# Side-chain replacements in a minibinder against a manganese transport regulator

The binder covered a mostly helical surface of the manganese transport regulator from Eubacteriales, where a patch of threonine, leucine and tyrosine side chains lay among several acidic residues and a prominent lysine.

Target sequence: MTHQYKSQYRTVRGYQLDNQQENELTSAMEDYLEMVCRQCKENGYTRVSRISELLNVRPSSASKMIARLVKLGYLKYDAYESILLEEKGEQAGTYLLYRHDIVEQFLRLIGNNNPLKEVELIEHSLNSSTVEQVSILLDFFEENISLKKQYMEYSKKKSVIIDTLQK

Starting minibinder, 87 residues: MSEDEFAEEFLALLRRHGNVPGYRMIAHLVRQARRRGFSPEEARFIVRQFILLYREDPELFREFMRILSRFDPELVRYAEREIRRRD

Modelled complex:
């Protein structure tokens, strides 16, 4: 109900329940929508078989999930069974692509040179305000290259200290 | 206007108009396209994301259209068609 439901404190449990009530997409659905959006951004459309291949899932599973996204208004089929984004899907999918890239850039900044697995494991748990602050942090370092270099040297020194003790 | 000059002017425009999450998403798309080059499909995709802001920030949208017209008049015609389709 309305603006008057304001818990002064949200427990982790309460916060998660509110997110689930407001979040129409499961993590699996987000993975599908993100991939569809990536394909449509590049090619204008996609197909069930292509999504199945890219996500390494059975075609029947991809077909079922895409049908759910169509029913929810994120996607549509054209006359040739190509998959297109609805406006709702383009908005949500664009955010998902952005979140993925922001989290990936952050993990690389802090030393993870092969971040894809961690991106996929954690990105679904981040709310938009967290993603926003990470994006601002990344912009800050991009706009202040000397500070970025200082951070990278500091991080490298801390790692070398550990390696030195093991010698 | 080159792709690099377009991206530079557009990113400067977004910075001047504040810290709105939608603007940061569009800026991100532009920076990615700048690094790879603007394919026709990516350019149209970026324009569509910006059109979603048309009613929220008319001043920003007007400035974007001026920059877009110097970069690619065909994209301006695309944007105008998309707006009519949605209205």
């Amino acid at each position: 109900m309305t603006h008057q439901y304001k818990s002064q404190y949200r427990t982790v449990r309460g916060y998660q329940l509110d997110n689930q009530q407001e979040n129409e997409l499961t993590s699996a659905m987000e993975d599908y929508l993100e991939m569809v959006c990536r394909q449509c951004k590049e090619n204008g459309y996609t197909r069930v078989s292509r999504i199945s291949e890219l996500l390494n899932v059975r075609p029947s599973s991809a077909s079922k999930m895409i049908a759910r996204l169509v029913k929810l208004g994120y996607l549509k089929y054209d006359a040739y069974e190509s998959i297109l984004l609805e406006e709702k899907g383009e908005q949500a999918g664009t955010y998902l692509l952005y979140r993925h890239d922001i989290v990936e850039q952050f993990l690389r900044l802090i030393g993870n040179n092969n971040p894809l697995k961690e991106v996929e494991l954690i990105e679904h748990s981040l709310n938009s305000s967290t993603v926003e602050q990470v994006s601002i942090l990344l912009d800050f370092f991009e706009e202040n290259i000397s500070l970025k270099k200082q951070y990278m040297e500091y991080s490298k020194k801390k790692s070398v200290i550990i390696d030195t003790l093991q010698k | 206007m080159s792709e690099d000059e377009f991206a530079e002017e557009f990113l400067a425009l977004l910075r001047r108009h504040g810290n709105v999450p939608g603007y940061r998403m569009i800026a991100h798309l532009v920076r990615q396209a700048r690094r790879r080059g603007f394919s026709p499909e990516e350019a149209r995709f970026i324009v569509r994301q910006f059109i979603l802001l048309y009613r929220e920030d008319p001043e920003l949208f007007r400035e974007f259209m001026r920059i877009l017209s110097r970069f690619d008049p065909e994209l301006v015609r695309y944007a105008e068609r998309e707006i009519r389709r949605r209205d």

All structures and binding effects described here were computed rather than measured. Initially, binder helix 2 laid M25 and H28 against target Y98, while helix 3 placed F45 against target K41 and paired R48 with target E90. Each candidate was made from, and compared with, the best design so far, called the reference.

1. With R48P, predicted binding deteriorated relative to the reference. Binder R48, in helix 3, had rested against target E90 and formed a salt bridge with it, whereas proline only grazed that glutamate. Binder R86 picked up a bridge to E90, but binder E42 lost its bridge to target K41 and binder F45 left target C37. Proline lacks both a charge and a backbone amide hydrogen, so it probably disturbed the helix besides removing an ion pair. The starting design remained the reference.

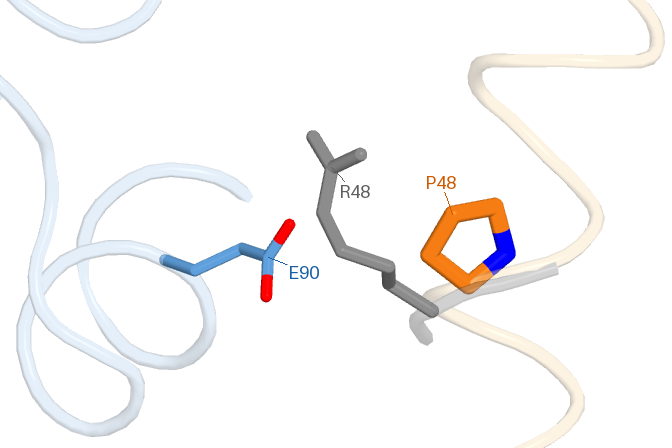
R48P beside target E90, with the old side chain in gray, the new one in orange and the target in blue. Each close-up shows one of several predicted models, with close polar atoms joined by dashes; the discussion ignores those that don't recur across predictions.

2. In terms of predicted binding, N19K/P21I was neither a gain nor a loss. Binder position 19, in a loop, had no lasting target contact with either side chain. Position 21, in helix 2, exchanged a faint touch on target E132 for one on target Y98. Elsewhere, binder R24 lost its salt bridge to target E132 and binder R86 gained one to target E90, changes that may have offset each other. The pair was not kept.

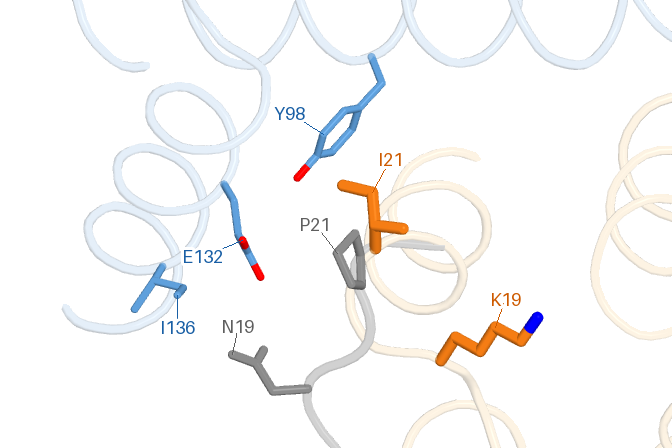
P21I and N19K, shown with target Y98, E132 and I136.

3. For the M25D/F45Q variant, binding was predicted to deteriorate sharply. Binder M25 had lain against target T94, Y95 and Y98, and binder F45 against target C37, K41 and E90. The candidate could not be placed reliably on the target, so its contacts were unknown. Burying aspartate and glutamine costs them their hydration, which plausibly undermined the nonpolar footing of both helices, although neither replacement could be blamed alone. Both were discarded.

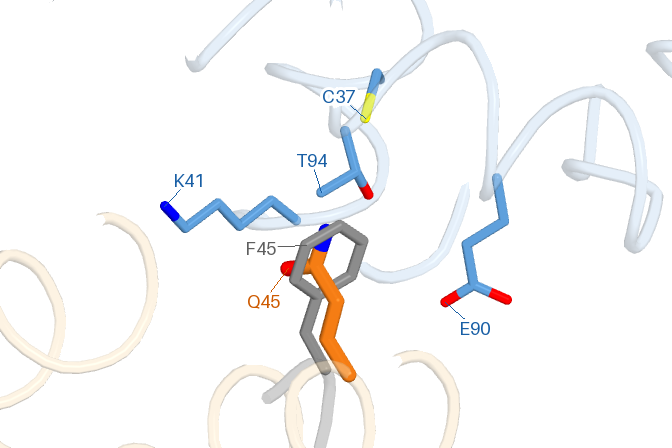
F45Q, shown with target C37, K41, E90 and T94.

4. Given R48H, modelled binding dropped steeply. Histidine made a hydrogen bond to target E90 in place of the salt bridge, and the binder shifted, losing its bridges to target E132 and K41 and its packing on target C37. A shorter, mostly neutral side chain apparently could not stand in for arginine. Together with the proline result, this suggested that reach and positive charge mattered here, and R48 was retained.

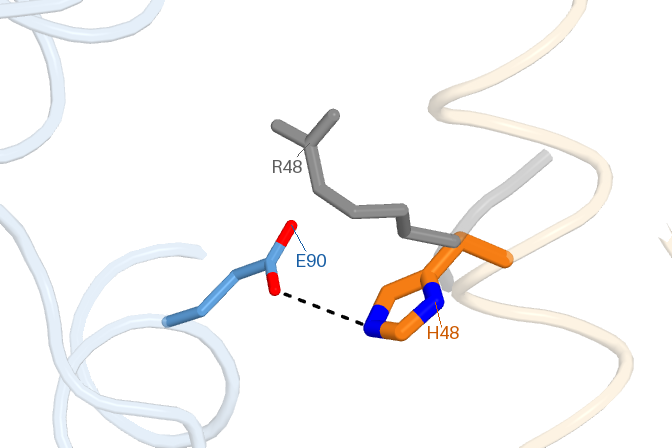
R48H beside target E90.

5. Following H28R, the complex was predicted to be about equally stable. Binder H28, in helix 2, had contacted target Y98 and hydrogen-bonded to target D101. Arginine lay along target Y98 and I102 and formed salt bridges with target D101 and D139, while binder M25 lost contact with target Y95. The new ion pairs may only have repaid that loss and the cost of ordering a flexible side chain. The reference kept H28.

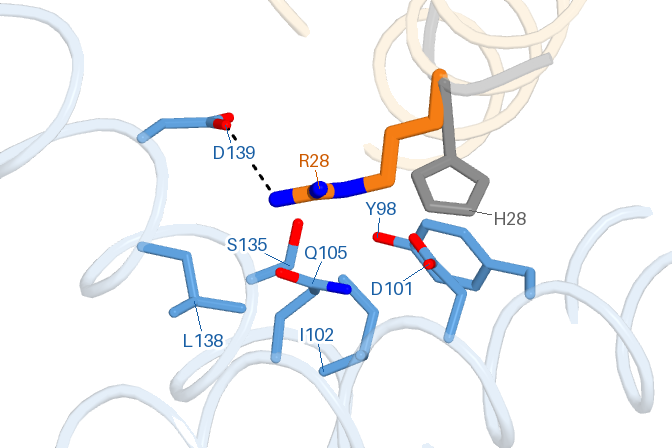
H28R among target residues including Y98, D101, I102 and D139.

6. F45W was predicted to bind more tightly than the reference. In binder helix 3, the larger ring kept the contacts with target C37 and K41 and exchanged target E90 for L85 as the binder shifted. The indole probably covered more nonpolar surface in this arrangement. This candidate became the reference.

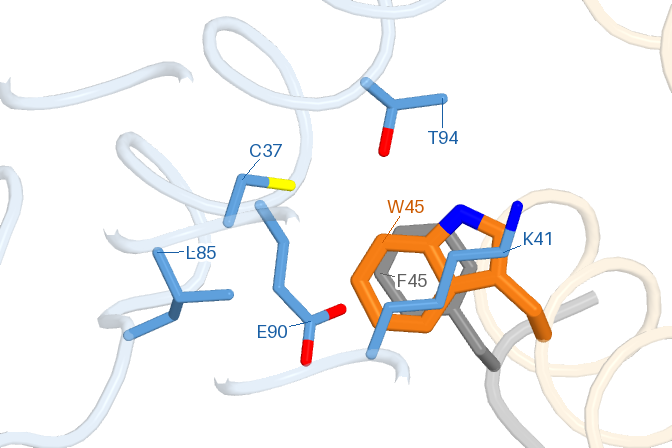
F45W, shown with target C37, K41, L85, E90 and T94.

7. With F10L/L29F, predicted binding improved on the reference. Binder position 10, in helix 1, made no persistent target contact before or after. In helix 2, L29 had only brushed target T94, whereas F29 nestled against target K41, T94, L97 and Y98. The binder shifted again: its E41 reached target G44, its W45 left target C37 for T94, and its Q49 stopped packing against T94. Better filling of the central patch was a likely explanation, but the two replacements were not separated here. Both were carried forward, joining F45W.

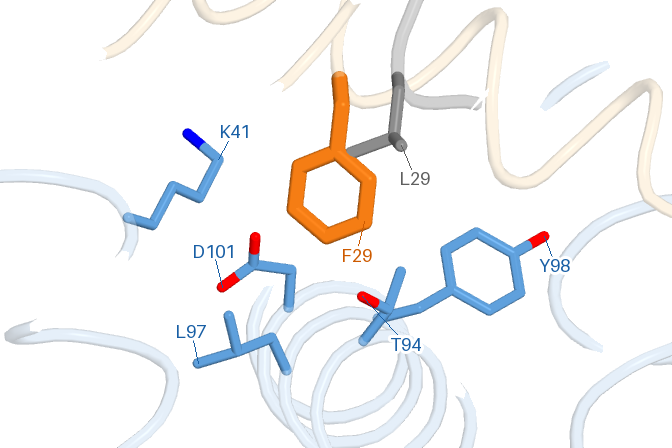
L29F, shown with target K41, T94, L97, Y98 and D101.

8. In terms of predicted binding, F29T was a step backward. Threonine only skimmed target K41 and T94 and did not reach target L97 or Y98. New contacts from binder W45 to target C37 and L85, and from binder R86 to target E87, evidently did not compensate. Because L10 was unchanged, the comparison supported a contribution from the ring at position 29 itself. The reference kept F29.

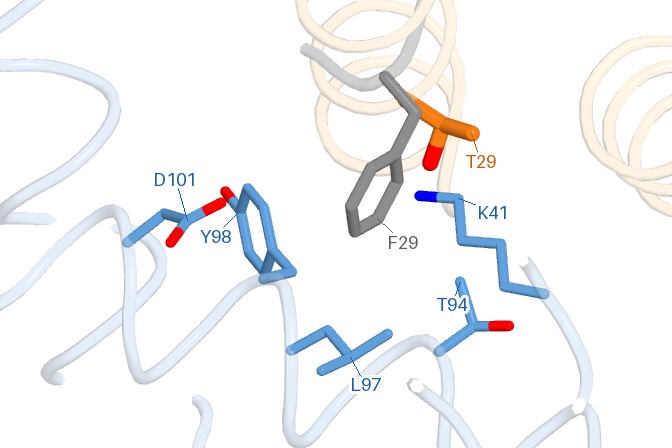
F29T, shown with target K41, T94, L97, Y98 and D101.

9. For the L52H variant, binding was expected to remain essentially unchanged. Binder L52, in helix 3, had leaned on target Q91. Histidine touched both target E87 and Q91 and hydrogen-bonded to the latter. At a polar margin, such a bond may merely replace one made to water. The replacement was not adopted.

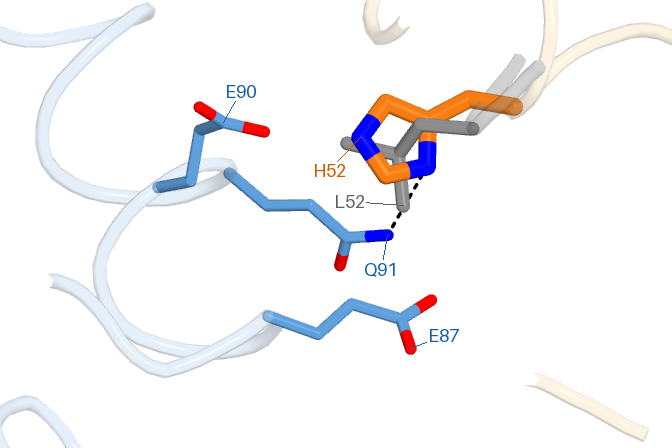
L52H beside target E87, E90 and Q91.

10. Given W45F, computed binding rose. Both rings lay against target K41 and T94, and the only added contact was a distant one, between binder P21 and target E132, so the contacts did not readily explain the gain. Tryptophan had been favored before F10L/L29F was introduced. Possibly, once binder F29 also occupied the surface around target K41 and T94, the smaller ring fitted better beside it. This candidate became the reference.

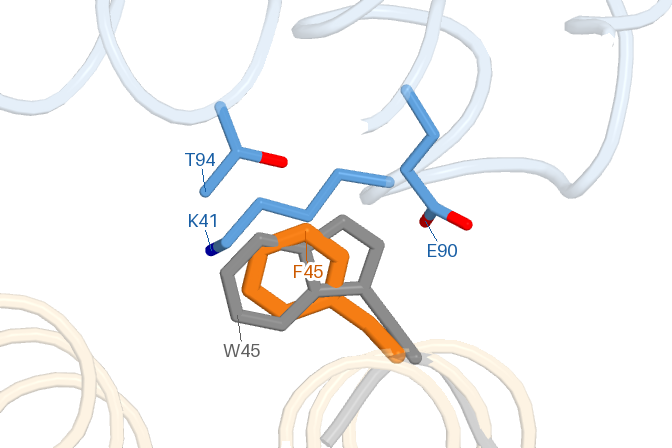
W45F with target K41, E90 and T94, the old binder superimposed on the new pose.

11. Following L52Q, the modelled complex was about as stable as before. In this reference, binder L52 contacted target E87 and Q91, and glutamine retained only Q91. As with histidine, a polar side chain was tolerated, which suggested that the position depended little on hydrophobic burial. L52 stayed.

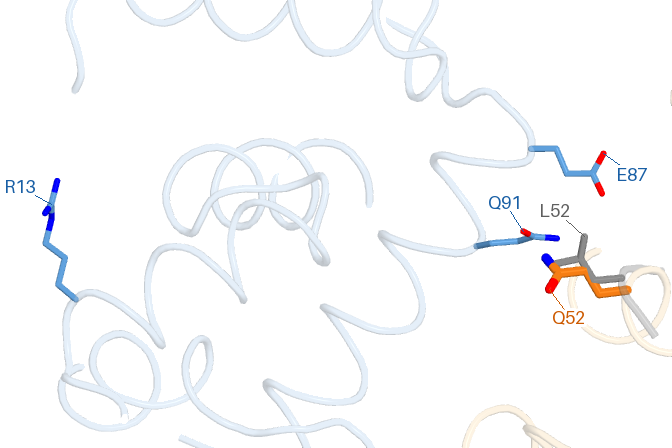
L52Q, shown with target R13, E87 and Q91.

12. F29R/E41N was predicted to bind more loosely than the reference. Arginine at binder position 29 formed a salt bridge with target D101, but gave up the ring's packing and brought a positive charge near target K41. In helix 3, binder E41 had lain along target E42, N43 and G44, whereas asparagine held only target E42, hydrogen-bonding to its backbone. Binder L52 and R86 gained contacts with target E90, while binder P21, Q32 and F45 lost interactions with target E132, K41 and T94, respectively. Lost packing and charge repulsion were plausible causes, though the share of each replacement was unresolved. Neither was kept.

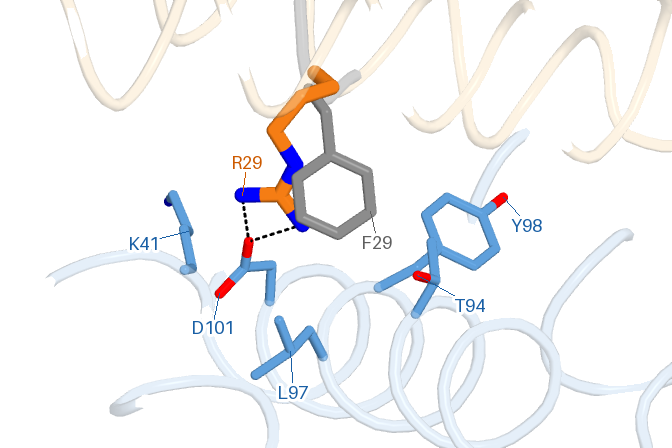
F29R, shown with target K41, T94, L97, Y98 and D101.

13. With R31E, predicted binding stayed close to that of the reference. Binder R31, in helix 2, had formed a salt bridge with target D139, and glutamate found no regular partner. Binder P21 also left target E132, while binder R86 gained a bridge to target E90. The original ion pair was perhaps too exposed to contribute much, or was offset by the new one. The reference was unchanged.

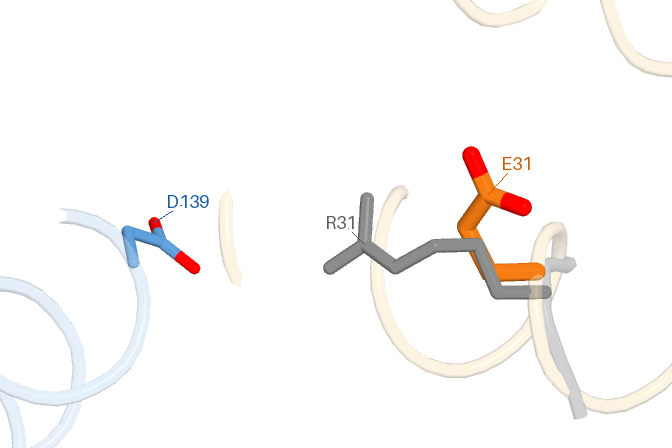
R31E beside target D139.

14. In terms of computed binding, G22L/R85E was roughly level with the reference. Neither glycine nor leucine at binder position 22, in helix 2, engaged the target consistently. In helix 5, R85E removed a positive charge near target K76 but established no pairing with it. Both positions seemed too peripheral to matter much, and the pair was not carried forward.

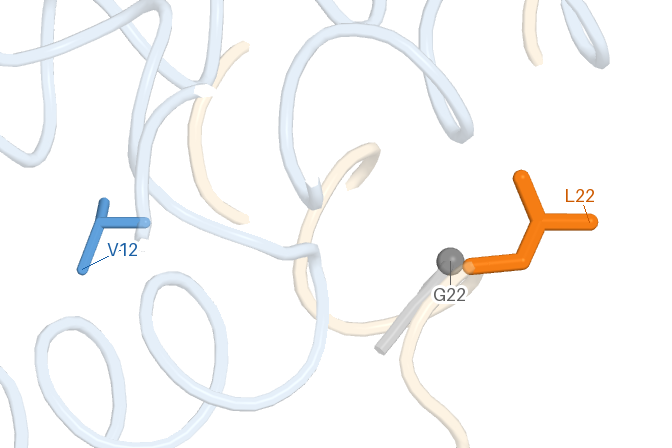
G22L, shown with target V12.

15. For the F29T variant, now made with phenylalanine at position 45, binding was predicted to deteriorate greatly. Packing against target K41, T94, L97 and Y98 dwindled to a slight touch on T94. Binder R31 lost its bridge to target D139 and binder Q32 its hydrogen bond to target K41, although binder F45 gained contact with target E90. The penalty exceeded that in candidate 8, perhaps because tryptophan at position 45 had partly cushioned the missing ring. The reference stood.

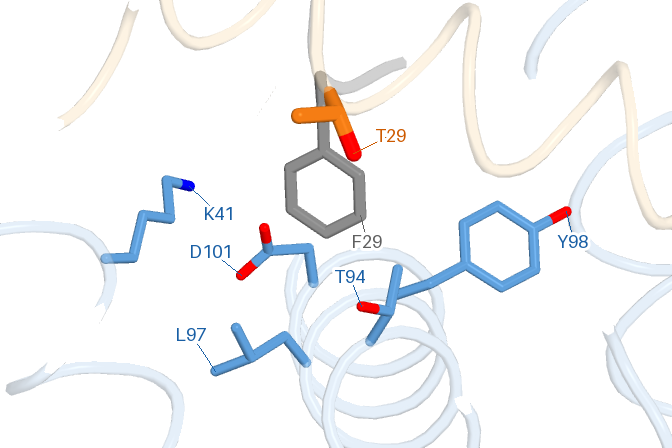
F29T beside target K41, T94, L97, Y98 and D101.

The best design was candidate 10, which differed from the start only by F10L/L29F. It was predicted to bind far better than the starting design, and its interface was modelled with confidence.

Final sequence: MSEDEFAEELLALLRRHGNVPGYRMIAHFVRQARRRGFSPEEARFIVRQFILLYREDPELFREFMRILSRFDPELVRYAEREIRRRD

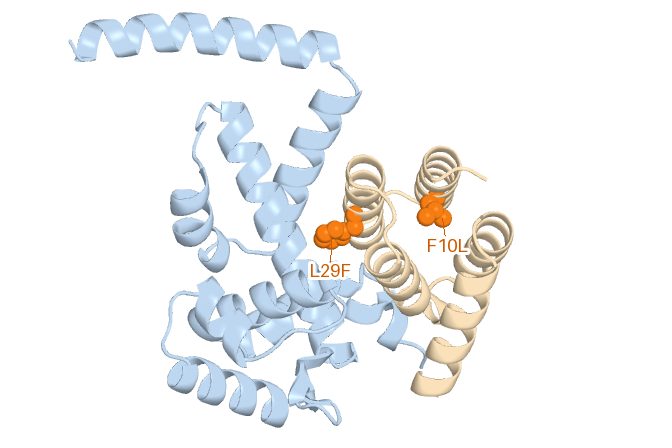
The final complex, with the target in pale blue, the binder in pale orange and the side chains that differ from the start as orange spheres.

The predictions favored a binder that covered target T94, Y95, L97, Y98 and the side chain of K41 with nonpolar groups: methionine at binder position 25 and aromatic rings at 29 and 45. With L10 and F29 present, phenylalanine suited position 45 better than tryptophan. Beside this core, they favored arginine at binder position 48, paired with target E90. Binder positions 28, 31 and 52 tolerated the alternatives tried, and extra polar bonds there brought no predicted gain. The changes to avoid were proline or histidine at 48, a small polar residue at 29 and, judging from paired replacements, charged or polar side chains in the nonpolar core.